Researcher: The target is the macro domain of replicase polyprotein 1a from human coronavirus 229E: KEKLNAFLVHDNVAFYQGDVDTVVNGVDFDFIVNAANENLAHGGGLAKALDVYTKGKLQRLSKEHIGLAGKVKVGTGVMVECDSLRIFNVVGPRKGKHERDLLIKAYNTINNEQGTPLTPILSCGIFGIKLETSLEVLLDVCNTKEVKVFVYTDTEVCKVKDFVSGLV

The starting design is a 63-residue minibinder: DDEFVYLSYEVINPDGTISRYSAQPDPDMLQDERYLRIFGLSSGSREIRLPDGRTVIVYRRRR

In silico complex, binder last:
């Protein structure tokens, strides 16, 4: 198993670049965070990529949870075990009036879960929140344990580097 | 929060396969009848047999 190197380390947070296959196989972690919606419908973006990686098991088990427990509220999460891969479905907010408060809630949900997370930057894709806004909240909230963050595109890598370089 | 409650549960299918989940209870969901039927706020663990033959084992624990 070839280990992936972090492209940036800031305090307790290490940043990695890769798709799902690359980060799941190249990074040591206790659980990976899925950027989920309230229905756990993993039809696009990271959620779809994770479901494909699990060969459909993530969506199947997520649907079972929804059937038993109903929708997952924004800011909360559901841990699902897909064989040896623990996937923490966390629902970040969409762009809106309460986005910062709900981001704080979601990142607290991740920070409070036992173990080292491997997490995307929540809500910065199709949910419409700026990467820098979400990352700022991540860094404020997830400061009591080791946290690993992954991004995919070179543009995202540049945004992360630029944001972190501007911190005092 | 010292009072963080964490629900873990397992679903045992008729063929013996097991699915495992864990979730924080949402205070707003505590008024939902379906949620309470399965995940009630009692202490300890409980076992619930579903009509379709599945068995749900629910655990309550602190964070």

How does it sit on the target?

Modeller: It cannot be placed reliably, so it begins as the reference without a defined interface. All structures and binding effects here come from computation, not experiment.

Researcher: What does A23I+D26S do?

Modeller: It is predicted to improve binding greatly and becomes the reference. I23, on the binder's second strand, rests against target V78, while loop residue S26 makes no consistent contact. A larger hydrophobic side chain plausibly anchors the strand, though the two mutations are not tested separately.

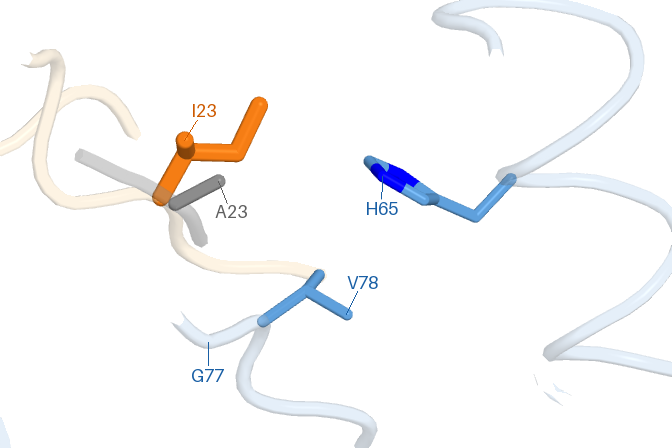
A23I beside target H65, G77 and V78, with the old side chain gray, the new one orange and target residues blue. The close-ups each come from a single predicted structure, whose polar contacts are dashed; only those that persist from model to model count as bonds in the text.

Researcher: And N13H+S22K?

Modeller: Predicted binding improves, and both carry forward. On the first strand, N13 only grazes target E64, whereas H13 hydrogen-bonds to it, as binder S19 now does. K22 keeps the second strand's backbone hydrogen bond to target M79, lies against that residue and forms a salt bridge with target E113. These gains seem to outweigh K22's proximity to positively charged target R86 and the loss of binder R61's bridge to E113.

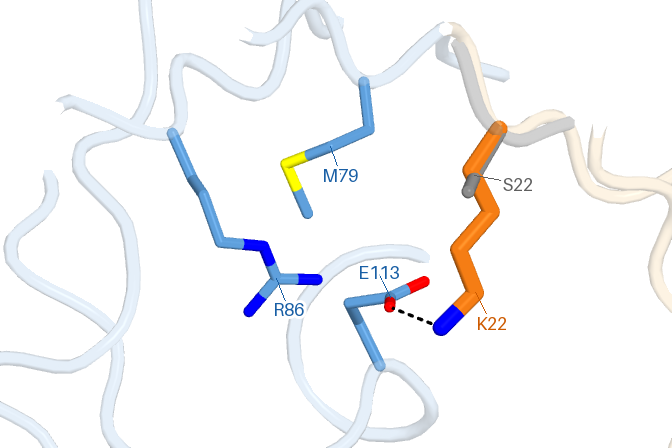
S22K with target M79, R86 and E113.

Researcher: What about R34Q?

Modeller: Predicted binding is essentially unchanged, so the reference stays. This second-helix position trades a hydrogen bond to the backbone of target I66 for one to the backbone of target G67, apparently an even exchange.

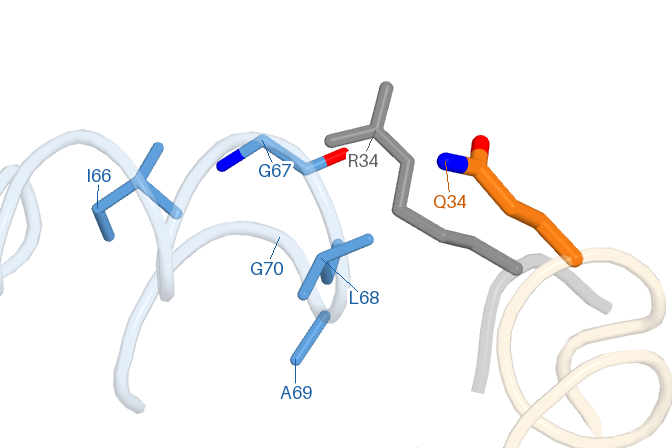
R34Q beside target residues I66 through G70.

Researcher: How does S19R+V56M fare?

Modeller: It is predicted to impair binding severely and is dropped. In the reference, second-strand S19 hydrogen-bonds to target E64, and fourth-strand V56 brushes target L68. The variant has no reliable placement. Arginine could complement glutamate's charge, so its bulk may be the problem, but methionine could also be responsible.

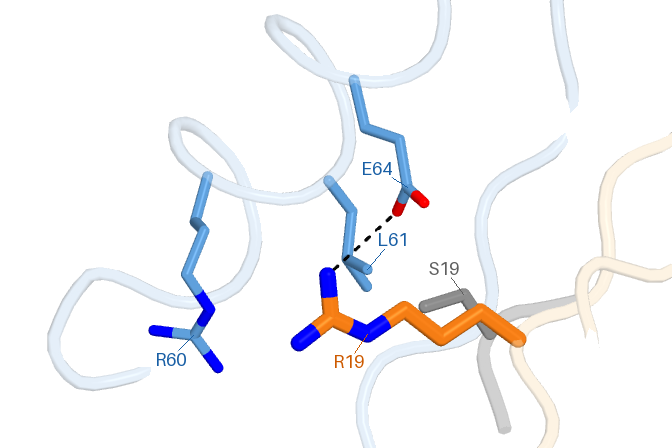
S19R with target R60, L61 and E64.

Researcher: What happens with F4V+M29Q?

Modeller: This pair is predicted to improve binding, making a new reference. Loop position 4 gives up a faint contact with target N112, while first-helix position 29, previously unengaged, just reaches target A69 and K71. Binder Y35 settles against A69, and binder D28 stops resting on target K73. These small shifts do not clearly explain the gain.

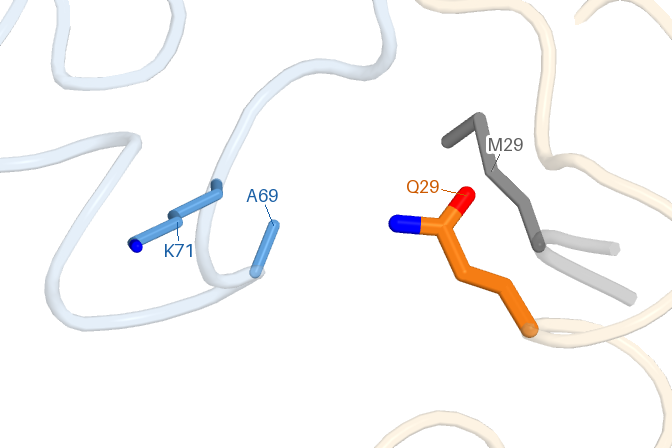
M29Q near target A69 and K71.

Researcher: And Y9L+S26Y?

Modeller: Binding is predicted to be greatly impaired, so neither is kept. In the reference, first-strand Y9 hydrogen-bonds to target H65 and lies against it and target L68, while S26 now touches target K73. The variant cannot be positioned with confidence. Leucine lacks tyrosine's ring and hydroxyl, which may matter, as may the added bulk at 26.

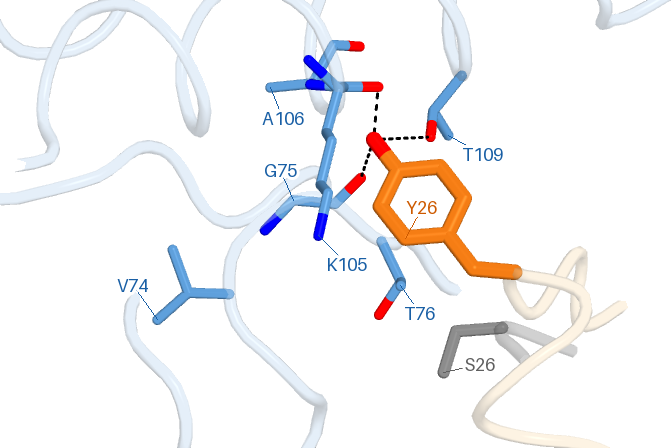
S26Y, with the old binder overlaid on the new pose, near target V74, G75, T76 and T109.

Researcher: What does K22H do?

Modeller: It is predicted to improve binding and joins the reference. Histidine preserves the backbone bond and packing with target M79, and exchanges lysine's salt bridge to target E113 for a hydrogen bond to target E81. Binder R61 regains its bridge to E113, and binder H13 nestles against target E64. A mostly neutral ring may suit this spot near target R86 while freeing E113 for R61.

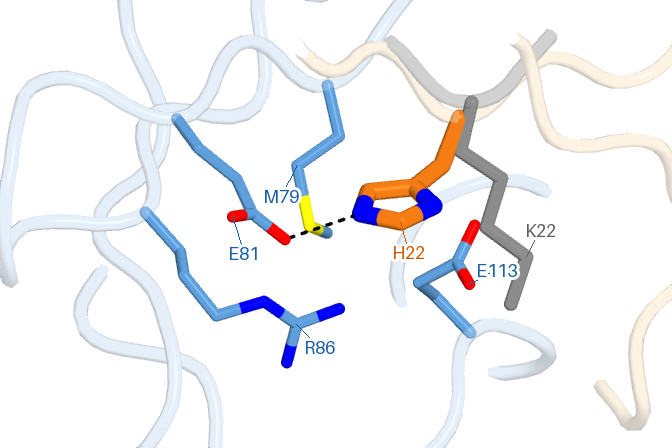
K22H among target M79, E81, R86 and E113.

Researcher: How about Y6S+Y21L?

Modeller: It is predicted to impair binding sharply and is set aside. Second-strand Y21 fits against target L61, E64, H65 and V80, hydrogen-bonding to E64 and the L61 backbone. Leucine reaches only H65 and V80. Loop position 6 loses marginal contacts with target N112 and E113, and binder Q24 loses its hydrogen bond to E113. Underfilling the site around 21 is the likelier cause, though it is not isolated.

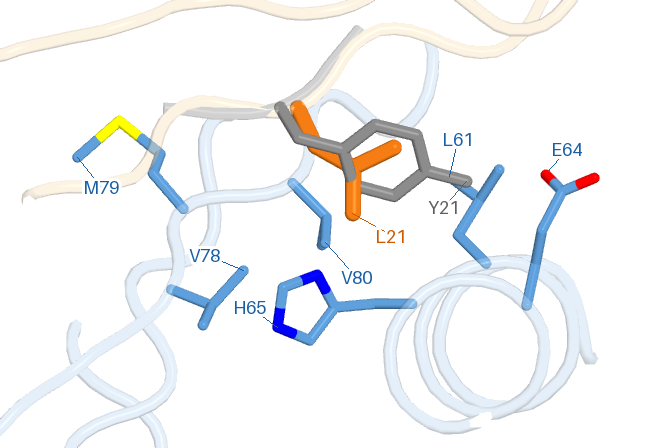
Y21L with target L61, E64, H65 and V80.

Researcher: And H22I+Q24Y?

Modeller: The pair is predicted to impair binding, so the reference stands. I22 retains the contacts with target M79, but its side chain cannot hydrogen-bond to target E81. In the loop, Y24 keeps the bond to target E113 and adds contact with target F88, and binder Y6 engages target N112 and E113. However, binder R61's salt bridge and H13's packing disappear. The lost polar contacts may outweigh the additions.

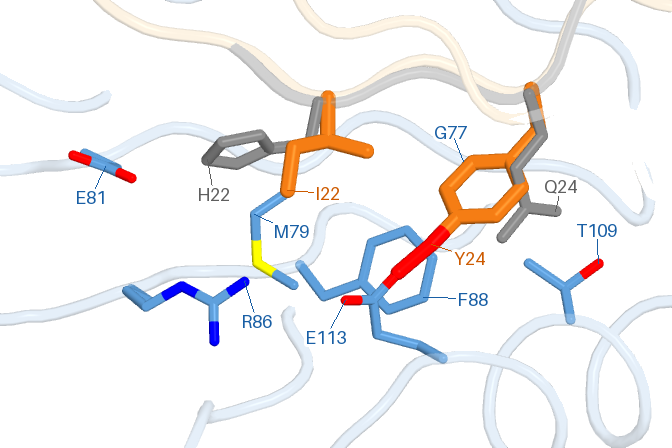
H22I+Q24Y with target M79, E81, F88 and E113.

Researcher: What comes of Y9L+V11R?

Modeller: Predicted binding is severely impaired, and the variant is discarded. Reference Y9 engages target H65 and L68, and V11, on the same strand, leans on target E64. After mutation, no dependable pose emerges. Both variants containing Y9L behave this way, which casts suspicion on it, but each carries another mutation.

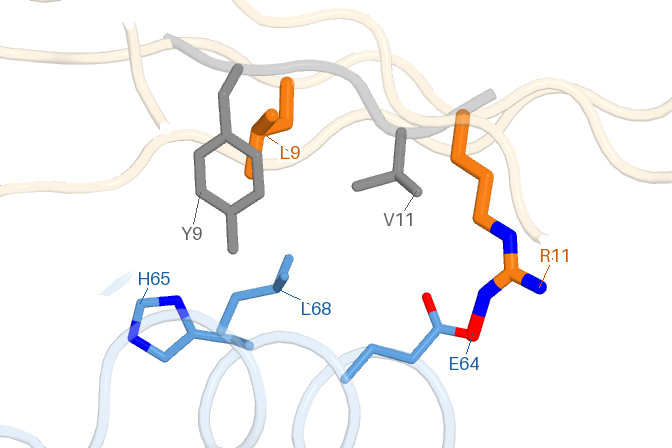
Y9L+V11R beside target E64, H65 and L68.

Researcher: What about Y6Q+Y21W?

Modeller: Predicted binding stays about level, and the reference is retained. W21 lacks tyrosine's hydrogen bonds but spreads across target L40, L61, S62, H65, V78, M79 and V80. Q6 loses Y6's light contacts, binder Q24 loses its bond to target E113, and binder D28 loses a salt bridge to target K73. Set beside the leucine variant, this suggests that broad aromatic packing at 21 can offset lost polar contacts.

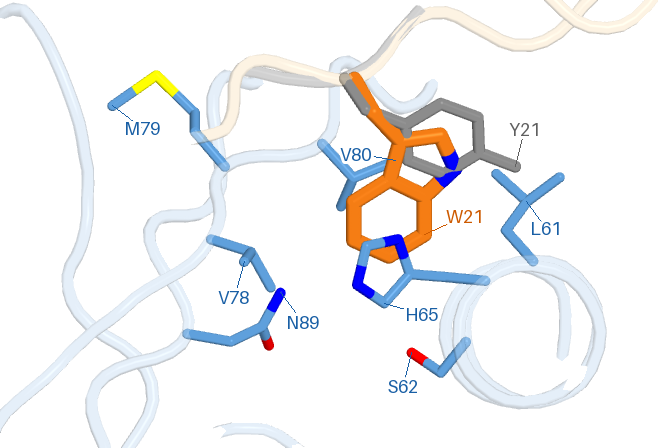
Y21W with target L61, S62, H65, V78, M79 and V80.

Researcher: How does H22I+I23G fare?

Modeller: It is predicted to impair binding greatly and is not kept. I22 again loses the bond to target E81, and G23 merely skims target G77 and V78, where isoleucine sits against V78. Nearby contacts rearrange, with binder Q24 switching from target E113 to the G77 backbone. The drop exceeds that of H22I+Q24Y, suggesting that glycine removes useful packing and perhaps loosens the strand.

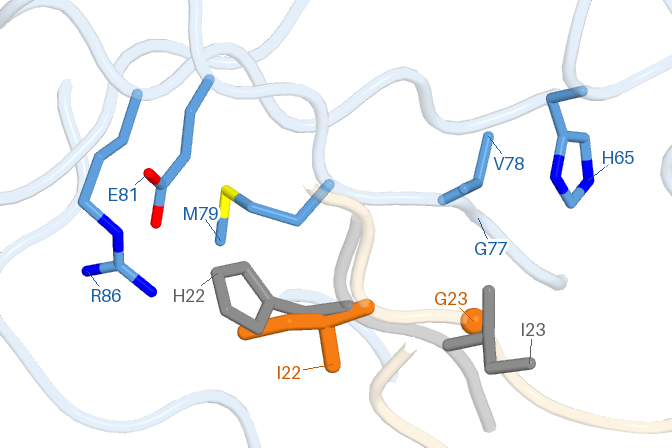
H22I+I23G with target G77, V78, M79 and E81.

Researcher: And R63S?

Modeller: It makes no appreciable difference to predicted binding, so R63 stays. That terminal arginine only brushes target N112 and Q114, whereas serine lies against Q114 and hydrogen-bonds to it. Contacts at a presumably mobile chain end may be worth little.

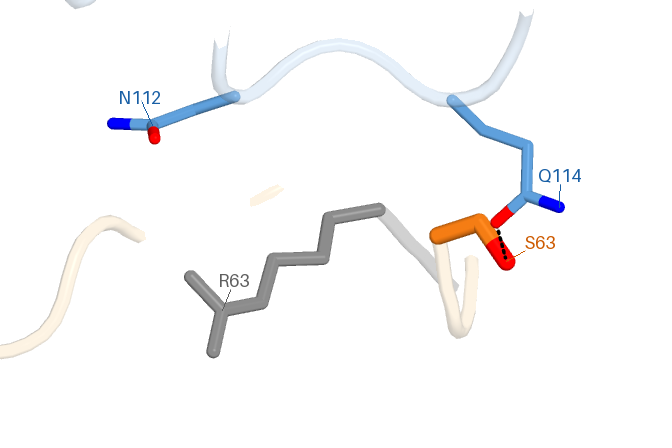
R63S near target N112 and Q114.

Researcher: What does Y35V+R54I do?

Modeller: A large impairment of binding is predicted, and the reference holds. On the second helix, Y35 rests against target A69, which valine scarcely reaches. On the fourth strand, I54 leaves the interface, removing R54's salt bridge to target E64. Binder Y9, H13 and R20 also lose packing. Either the missing ring or the missing charge could be responsible.

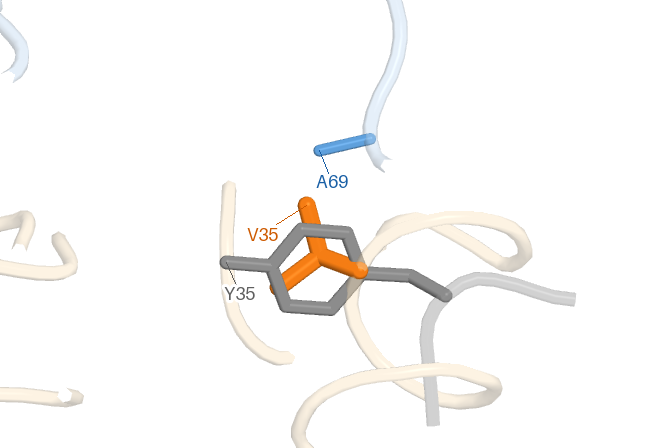
Y35V beside target A69.

Researcher: Which design comes out best overall?

Modeller: The one carrying F4V+N13H+S22H+A23I+D26S+M29Q relative to the start. It is predicted to bind far better, with a confidently modelled interface: DDEVVYLSYEVIHPDGTISRYHIQPSPDQLQDERYLRIFGLSSGSREIRLPDGRTVIVYRRRR

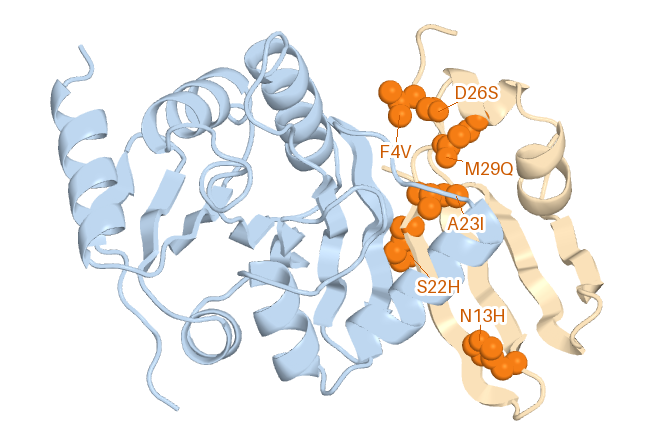
The whole final complex, with the target pale blue, the binder pale orange and side chains that differ from the start as orange spheres.

Researcher: What does this target want from a binder?

Modeller: The predictions favor a strand whose backbone pairs with target E81 and M79 through binder positions 20 and 22. Along it, they favor a large aromatic at 21, histidine at 22 to hydrogen-bond with E81, and a hydrophobic side chain such as isoleucine at 23 against target V78.

On the target's helix, E64 is met by hydrogen bonds from binder H13, S19 and Y21 and by the positive charge of R54. Binder aromatics Y9, Y35 and F39 cover target H65, L68 and A69. Binder D28 and R61 add salt bridges to target K73 and E113, respectively.

The predictions disfavor shrinking binder positions 9, 21, 23 or 35, putting isoleucine at 22 or 54, and placing arginine at 11 or 19, although each of those warnings rests on paired mutations.